# Fitting a nanobody to a helical surface of mixed chemistry

A surface that mixes oily side chains with charged ones poses an awkward problem. A binder must cover the hydrophobic patches without stripping water from nearby charges and leaving them unpaired. The helices of UPF0342 protein H0A61_02728, from Clostridia, offer just such a surface to a nanobody.

The target sequence, which may be one domain of the protein: MSVYDKAHELARALSQCSEYKNYKRALDRIKGDEKAKEMFLDFRKKQLEIQMDQISGKDTGEKMKQLENLYQVLSYNDDLKNLLEAEAKFATLVADIQGILSKAMDLDLKD

The starting nanobody: QVQLVESGGGLVQAGGSLRLACIASGRSARYFAMAWFRQAPGKEREFVAAIDGMISVTYYGESVKGRFTISRDNAKNTVYLQMNRLKPEDTAVYFCAAGPPFGGGYGREDSYEFWGQGTQVTVSS

Predicted complex (target, then binder):
């Protein structure tokens, strides 16, 4: 049983978990709504820009306020609010898995 | 640069309730993800609950799901943990933690940069 066989088993488990199914269902609910899709993708783009700035050590306070304002507007649409929440829960699960792998793979340079 | 102070611990009988508070201070604390962890004597620290700083999504450890509720009051920079139907196995020191938003992994200790000193919760049978 190779490392790749185990990776495929993990991928199958992820595709079957409730976090993934909830996220998929939430995406499906906005498929026919082009305005909602644009707003969701805009939120994700801005969120990613903030994450990149955090890695680069840049101050993100202004962008965080702008994203908060966008979130408040999106929250009037129950489907978008649910989608953002479902995406956040799925992303958290993925990050937990990445943390498990990182804990097992300590490759830090010292001195 | 973020300081966390817990309060609300104490002694309570099984089946009772307590509400913990964690007051955050410092720059940008408004947007940090906040969490509660607990440590019983002789055991490793265990994830209890977390709340995102912006989207307000909450996360719970399996042993407390349905009994504990995490909430946030941004006007007071305070995060609460409402603990209902307490059991003796909930006895522990409860720690508040804060870390960067959007990173995920909210059930992991290493996702949090800042920690409070802890508050004791003791549940008698």
């Amino acid at each position: 049983m190779s490392v790749y066989d185990k990776a495929h088993e993990l991928a199958r488990a992820l595709s079957q978990c409730s976090e993934y199914k909830n996220y998929k269902r939430a995406l499906d609910r906005i498929k026919g709504d082009e305005k909602a899709k644009e707003m969701f993708l805009d939120f994700r783009k801005k969120q990613l820009e903030i994450q990149m700035d955090q890695i680069s050590g840049k101050d993100t306070g202004e962008k965080m306020k702008q994203l908060e304002n966008l979130y408040q507007v999106l929250s009037y649409n129950d489907d978008l609010k649910n989608l953002l929440e479902a995406e956040a829960k799925f992303a958290t699960l993925v990050a937990d898995i990445q943390g498990i792998l990182s804990k097992a793979m300590d490759l830090d340079l010292k001195d | 640069q973020v300081q966390l102070v817990e309060s609300g611990g104490g002694l309570v009988q099984a089946g009772g309730s307590l509400r913990l508070a964690c007051i955050a201070s410092g720059r940008s604390a408004r947007y940090f993800a906040m969490a509660w962890f607990r440590q019983a004597p002789g055991k490793e620290r265990e994830f209890v609950a977390a709340i995102d700083g912006m989207i307000s999504v909450t996360y719970y450890g399996e042993s407390v799901k349905g009994r504990f509720t995490i909430s946030r009051d941004n006007a007071k920079n305070t995060v609460y943990l409402q603990m209902n139907r307490l059991k003796p196995e909930d006895t522990a020191v409860y720690f508040c933690a804060a870390g960067p938003p959007f990173g995920g992994g909210y059930g992991r200790e290493d996702s949090y940069e800042f920690w409070g000193q802890g508050t004791q919760v003791t549940v008698s049978s």

All structures and outcomes here come from computation, with nothing measured by experiment. Each variant is built from and compared with the best design so far, called the parent. Numbering runs sequentially along each chain rather than following an antibody scheme, and residues belong to the binder unless identified as the target's.

## The CDR2 and CDR3 footprint

At the start, Arg30 in CDR1 forms a salt bridge with target Glu68. CDR2 lays Met54, Ile55, Val57 and Tyr59 across the helices, while Phe102 in CDR3 nestles among target Gln47, Ile50, Gln51, Met64 and Leu67.

The first variant modifies the binder through Thr58Ser, Pro101Phe and Tyr106Leu, and its predicted affinity falls. All three positions only graze the target, before and after, so the new hydrophobic side chains find little to cover. Framework Glu44 gains a salt bridge with target Lys103, but Ile55 loses its packing against target Glu85. The starting design remains the parent.

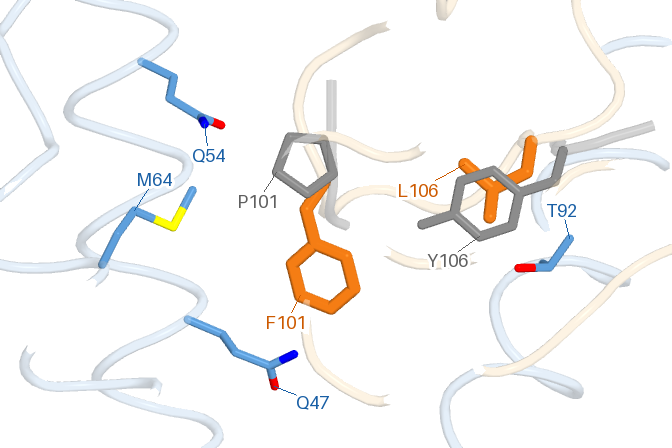
Pro101Phe and Tyr106Leu near target Gln47, Gln54, Met64 and Thr92, with old side chains in gray, new ones in orange and target residues in blue. These views use one predicted model apiece and draw its polar contacts as dashes; the text follows the consensus of the predictions, so the two can differ.

The set Tyr59Phe, Pro101Arg and Tyr106Asp is predicted to underperform the parent by a wide margin. Tyr59 normally rests against target Lys89 and Thr92 and hydrogen bonds to the latter. Phenylalanine lacks the hydroxyl for that bond, and the other changes put charges at the rim. The variant has no reliable modelled pose, so the cause stays uncertain.

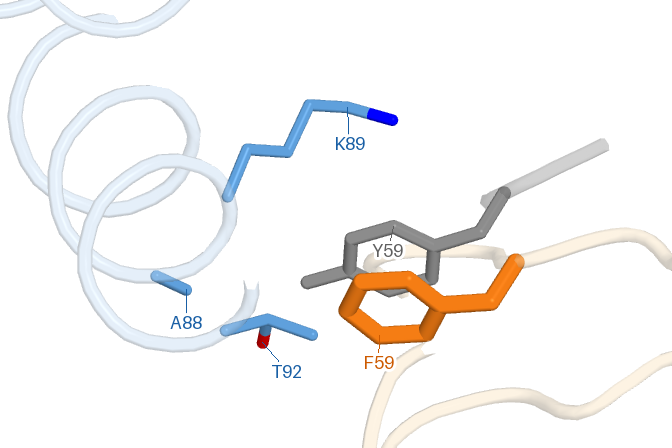
Tyr59Phe beside target Ala88, Lys89 and Thr92.

If Ile55Gly is tested alone, it is expected to come out far behind the parent. The isoleucine touches target Phe43, Tyr71 and Glu85, and its backbone hydrogen bonds to that tyrosine. With glycine, no dependable binding arrangement emerges. This parent seems to rely on the side chain, either for hydrophobic contact or to restrain the loop.

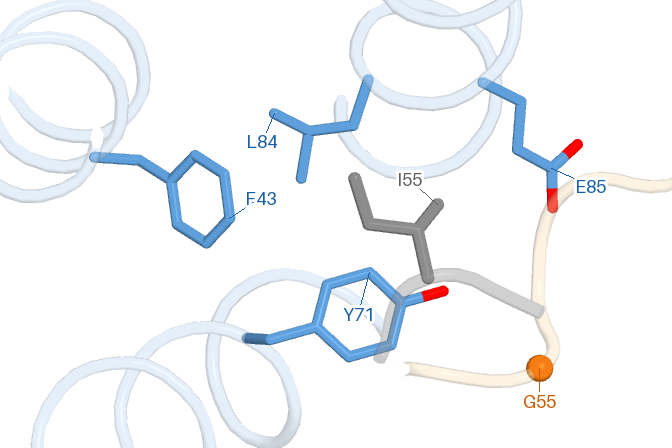
Ile55Gly laid onto the parent's pose, with target Phe43, Tyr71, Leu84 and Glu85.

For Gly103Gln with Gly107Arg, the computed effect on binding is favorable. Both CDR3 glycines merely skim the target. Gln103 now hydrogen bonds to target Gln54, and Arg107 lies against target Asp96 in a salt bridge. Tyr59 also gains a hydrogen bond to the backbone of target Ala88. Giving polar target groups suitable partners plausibly explains the gain, though neither change can take sole credit. Both carry forward.

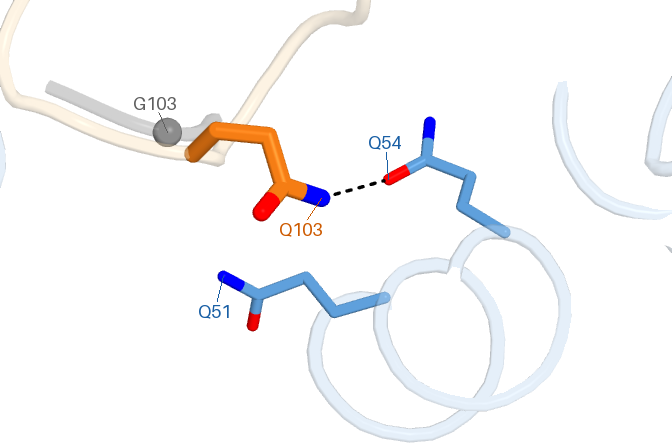
Gly103Gln next to target Gln51 and Gln54.

With Gly53Trp and Ser56Thr, the binder's modelled hold loosens. Neither original CDR2 residue has a steady target contact. Trp53 reaches target Glu68, while Thr56 only brushes target Tyr71. Elsewhere, Tyr59 and Arg108 lose hydrogen bonds to the target backbone, and Arg107 loses its packing against target Asp96. The local gain may cost a better fit across the interface, and the parent stays.

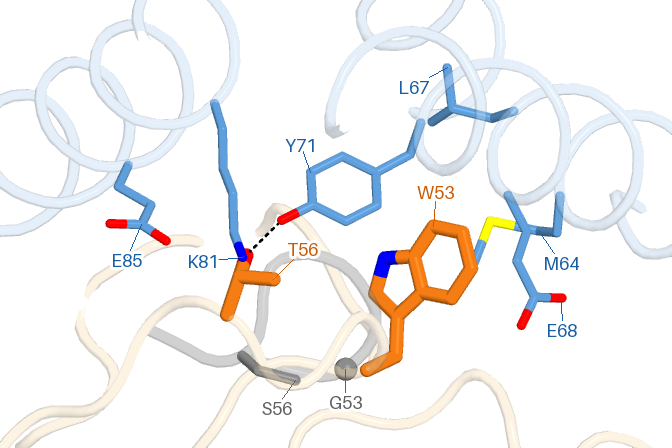
Gly53Trp and Ser56Thr among target Met64, Leu67, Glu68, Tyr71, Lys81 and Glu85.

Changing the binder through Gly53Trp, Pro100Asp and Tyr106Ala raises its predicted affinity. Here Trp53 covers target Met64 as well as Glu68, and Asp100 turns proline's faint contact with target Gln54 into a hydrogen bond. Position 106 trades ring contact with target Thr92 for a backbone hydrogen bond to target Asp96. The Arg107 backbone bonds to that aspartate too, and Arg108 gains contact with target Ile100 and a bond to the backbone of target Gly99.

Perhaps the smaller alanine lets CDR3 settle closer. There are costs, as Tyr31 lets go of target Glu68 and Ile55 leaves target Phe43, but all three changes enter the parent. Trp53 has now appeared in both a losing and a winning combination, leaving its own contribution unresolved.

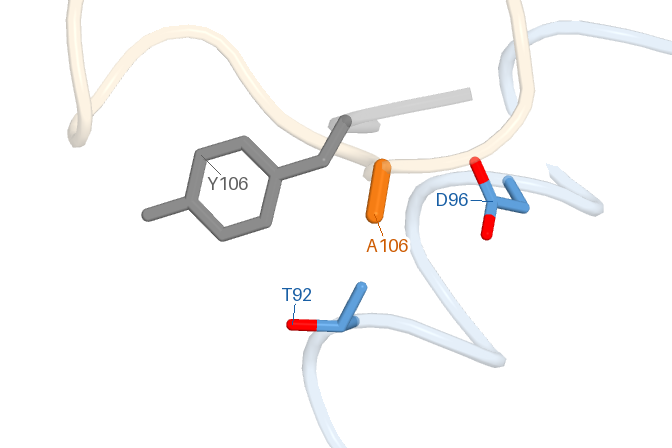
Tyr106Ala beside target Thr92 and Asp96.

## CDR3 beside target Ile100 and Lys103

The single change Arg108Leu outperforms the parent in predicted binding. Arginine contacts target Asp96, Gly99 and Ile100 and hydrogen bonds to the backbone of that glycine, but it also holds a positive charge close to target Lys103. Leucine keeps just the packing against target Gly99 and Ile100. Relief from repulsion, together with a nonpolar partner for a nonpolar patch, probably outweighs the lost contacts. Leu108 is kept.

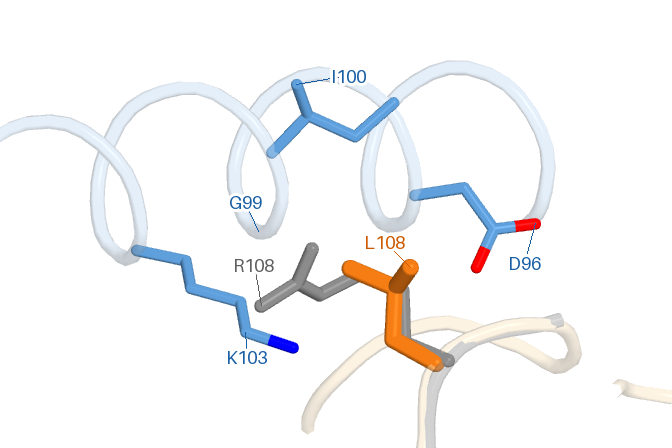
Arg108Leu with target Asp96, Gly99, Ile100 and Lys103.

## The CDR2 strip from target Phe43 to Thr92

A variant carrying Tyr59Phe and Gly105Asp should, by prediction, finish far behind the parent. It removes the hydroxyl that bonds to target Thr92 and puts a carboxylate where glycine skims target Thr92, Ala95 and Asp96. Crowding or repulsion from that aspartate could compound the lost bond, but there is no trustworthy pose to check this against.

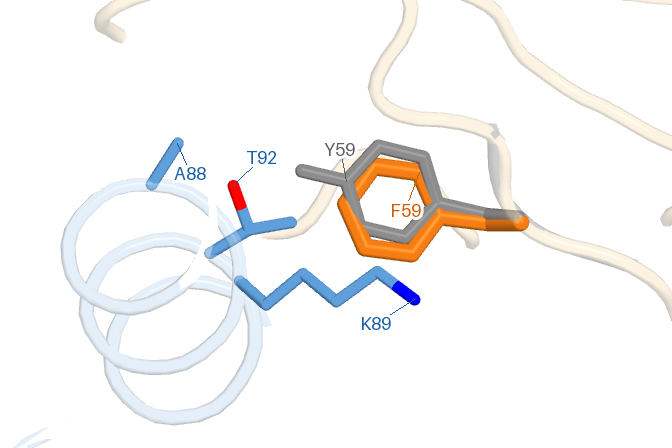
Tyr59Phe superimposed on the parent's pose, near target Ala88, Lys89 and Thr92.

The computed verdict on Met54Trp with Ile55Phe is unfavorable. Flexible Met54 reaches target Phe43, Leu67, Glu68 and Tyr71, whereas tryptophan retains only target Phe43 and Leu67. Phe55 keeps target Tyr71 and Leu84 and exchanges target Glu85 for Phe43 and Ala88. In CDR3, Phe102 gains contact with target Gln54 while Asp100 loses its bond to it. Together, the rigid rings may fit this strip less well than the aliphatic pair, which stays.

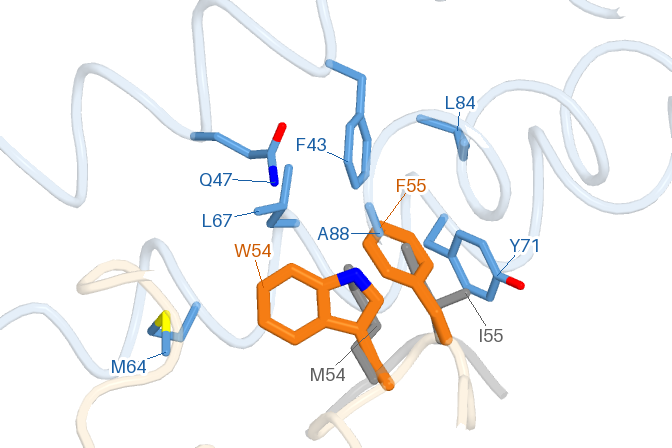
Met54Trp and Ile55Phe among target Phe43, Gln47, Met64, Leu67, Tyr71, Leu84 and Ala88.

With Tyr59Ser and Arg107Asn, the predicted grip loosens sharply. Serine is too short to reproduce the tyrosine's contacts with target Lys89 and Thr92, and neutral asparagine cannot make arginine's salt bridge to target Asp96. Weakening both loops at once is a reasonable explanation, although no credible pose is available to confirm it.

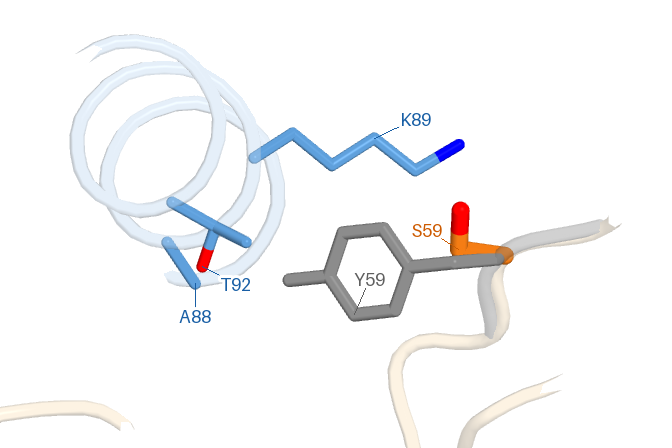
Tyr59Ser placed on the parent's pose, with target Ala88, Lys89 and Thr92.

Ile55Pro and Val57Arg modify CDR2, and the expected affinity drops. Proline stays against target Tyr71 and Glu85 but misses target Leu84. Arg57 contacts target Glu85 and Ala88, where valine contacts target Glu85 and Lys89, and it forms no salt bridge despite the nearby acid. Asp100 also loses its bond to target Gln54. Less hydrophobic coverage and an unpaired charge may both contribute, and neither change is kept.

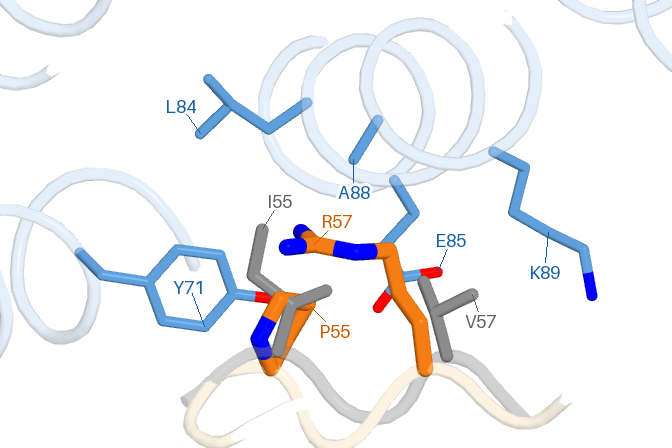
Ile55Pro and Val57Arg facing target Tyr71, Leu84, Glu85, Ala88 and Lys89.

## Around target Gln54, Met64 and Asp96

The pair Tyr31Ser and Leu108Phe is computed to underperform the parent badly. Phe108 extends leucine's footprint on target Gly99 and Ile100 to include target Asp96 and Lys103. In CDR1, however, serine scarcely reaches target Met64, which the tyrosine covers. Phe102 loses that methionine too, and the bond from Asp100 to target Gln54 disappears. Uncovering the methionine may be the main cost, but the changes are not tested separately.

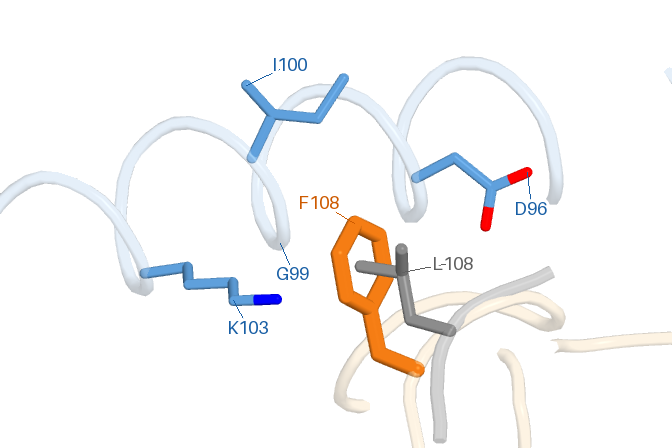
Leu108Phe alongside target Asp96, Gly99, Ile100 and Lys103.

If Gly103's replacement is changed again by Gln103Thr, together with Gly105Asn, the variant is expected to land far behind the parent. Gln103 has no steady contact in this parent, while Thr103 meets target Gln54. Asn105 turns glycine's light touch into packing against target Ala95 and Asp96, with a hydrogen bond to the latter. Pro101 and Phe102 gain contacts as well.

Yet the backbones of Ala106 and Arg107 lose their bonds to target Asp96, and Asp100 loses its bond to target Gln54. The new side chains appear to displace a network worth more than what they add.

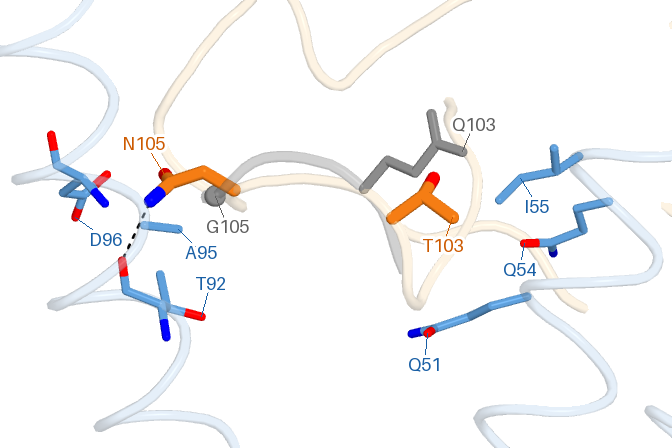
Gly105Asn and Gln103Thr with the target's Gln51, Gln54, Ile55, Thr92, Ala95 and Asp96.

Tyr59Asn and Asp100Gly are evaluated together, and the prediction is unfavorable. Asn59 hydrogen bonds to target Lys89 but gives up the ring's packing and the bond to target Thr92. Gly100 has no side chain to offer target Gln54. New contacts from the Thr58 backbone to target Lys89 and from Pro101 to target Met64 apparently fail to compensate, so the parent stands.

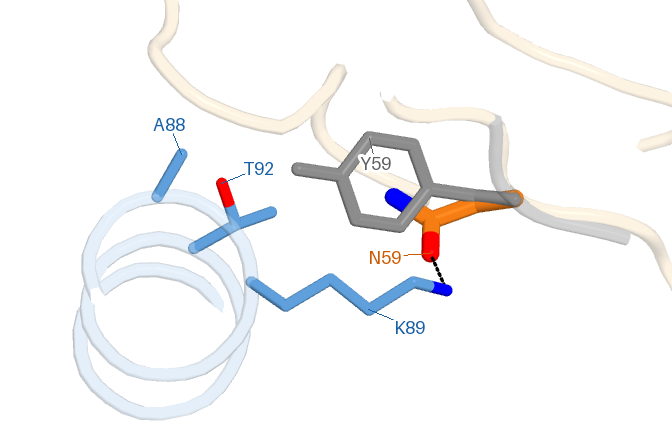
Tyr59Asn near target Ala88, Lys89 and Thr92.

## The hydrophobic patch and the charged rim

With Met54Leu and Asp110Glu, the modelled hold tightens. Leucine preserves methionine's contacts with target Phe43, Leu67, Glu68 and Tyr71. Asp110 hardly reaches target Lys103, but glutamate, longer by a methylene, lies against it and forms a salt bridge. That bridge is the most visible gain, though a less flexible side chain at position 54 could also help. Both changes join the parent.

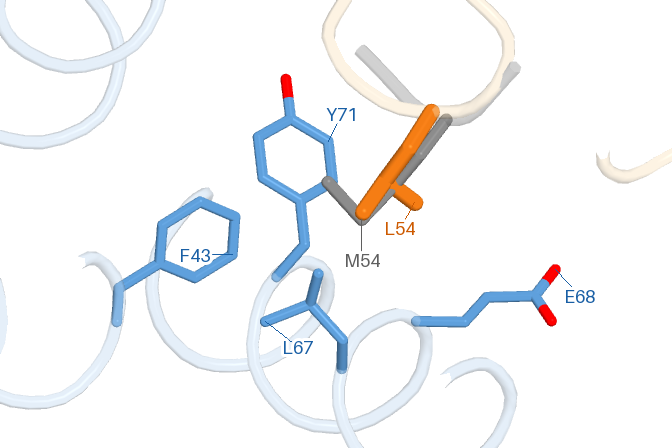
Met54Leu surrounded by target Phe43, Leu67, Glu68 and Tyr71.

Through Ser56Thr, Val57Ile and Glu109Asp, the binder's predicted affinity falls steeply. In this parent, Ser56 makes a backbone hydrogen bond to target Tyr71, which Thr56 lacks. Ile57 retains valine's contacts with target Glu85 and Lys89, and position 109 has no steady contact either way. The binder also shifts, and Tyr59 loses its packing against target Lys89. Even conservative changes can evidently disturb the seating, though the contacts do not reveal which is responsible.

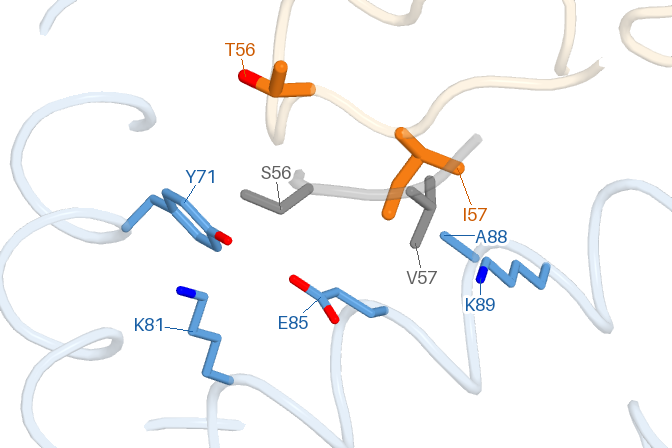
Val57Ile and Ser56Thr with target Tyr71, Lys81, Glu85, Ala88 and Lys89.

The pair Asp100Arg and Arg107Ile roughly matches the parent in computed binding. Arg100 gives up the hydrogen bond to target Gln54, but Gln103 takes it over, while Thr58 and Pro101 gain contacts with target Lys89 and Met64, respectively. Arg107 no longer has a salt bridge in this parent, and isoleucine reproduces its packing and backbone bond with target Asp96. The positive charge there therefore seems dispensable in this setting. The parent is retained.

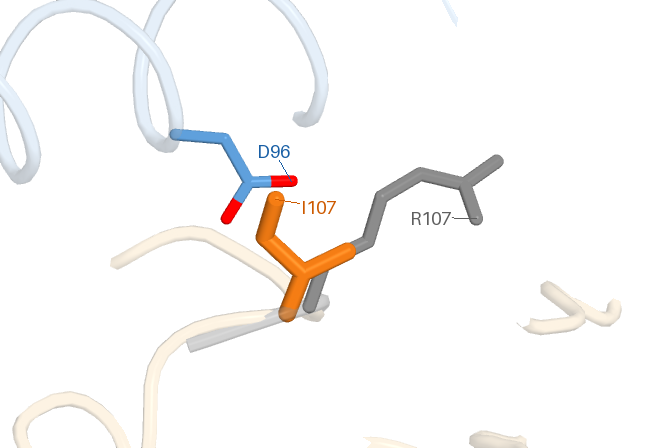
Arg107Ile beside target Asp96.

If Ile55Gly is combined with Val57Ile, the variant is predicted to come out about level with the parent. Glycine abandons target Phe43, Tyr71, Leu84 and Glu85, while Ile57 keeps valine's partners. Leu54 also loses target Leu67, and Tyr59 loses target Lys89, so the contacts do not explain the tie. Ile55Gly alone is very damaging in the starting design; the interactions acquired since may cushion it, or Ile57 may compensate. Neither change is adopted.

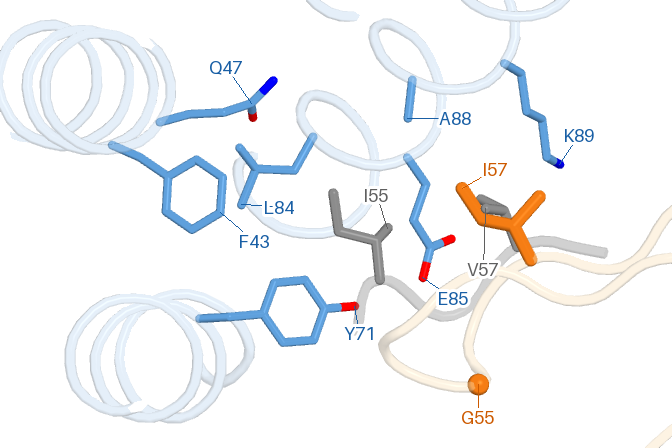
Val57Ile and Ile55Gly among target Phe43, Gln47, Tyr71, Leu84, Glu85, Ala88 and Lys89.

## The whole interface

The best design carries Gly53Trp, Met54Leu, Pro100Asp, Gly103Gln, Tyr106Ala, Gly107Arg, Arg108Leu and Asp110Glu. It is predicted to bind far better than the start, and its interface is modelled with confidence.

Its sequence: QVQLVESGGGLVQAGGSLRLACIASGRSARYFAMAWFRQAPGKEREFVAAIDWLISVTYYGESVKGRFTISRDNAKNTVYLQMNRLKPEDTAVYFCAAGDPFQGGARLEESYEFWGQGTQVTVSS

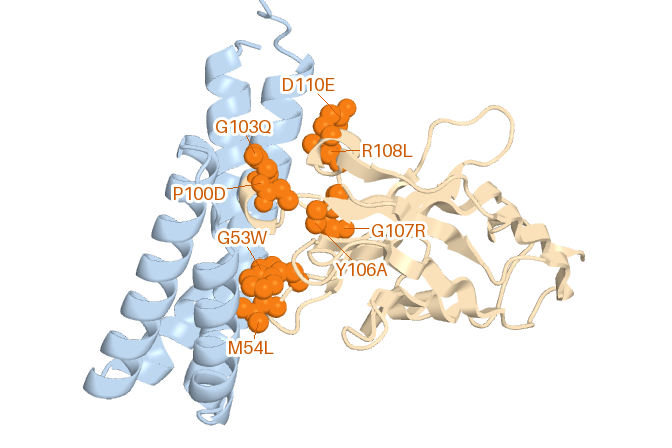
The final complex, with the target in pale blue, the binder in pale orange and side chains that differ from the start as orange spheres.

The predictions favor hydrophobic cover for target Phe43, Met64, Leu67 and Tyr71. Aromatic Tyr31, Trp53 and Phe102 gather around the methionine, while aliphatic Leu54, Ile55 and Val57 follow the adjoining strip. Tyr59 offers both a ring and a hydroxyl to target Thr92, and every variant replacing it fares worse, though always alongside other changes.

In CDR3, the favored arrangement has small residues at 105 and 106, backbone hydrogen bonds to target Asp96, and a polar partner such as Asp100 for target Gln54. Leucine suits position 108, over target Gly99 and Ile100. Complementary charges finish the edges, with Arg30 at target Glu68 and Glu110 at target Lys103.

The predictions argue against positive charge beside target Lys103, paired aromatic rings at 54 and 55, and combinations that enlarge Gly105 or put threonine at 56. On this surface, an added contact appears most useful when the existing hydrogen bonds and packing survive it.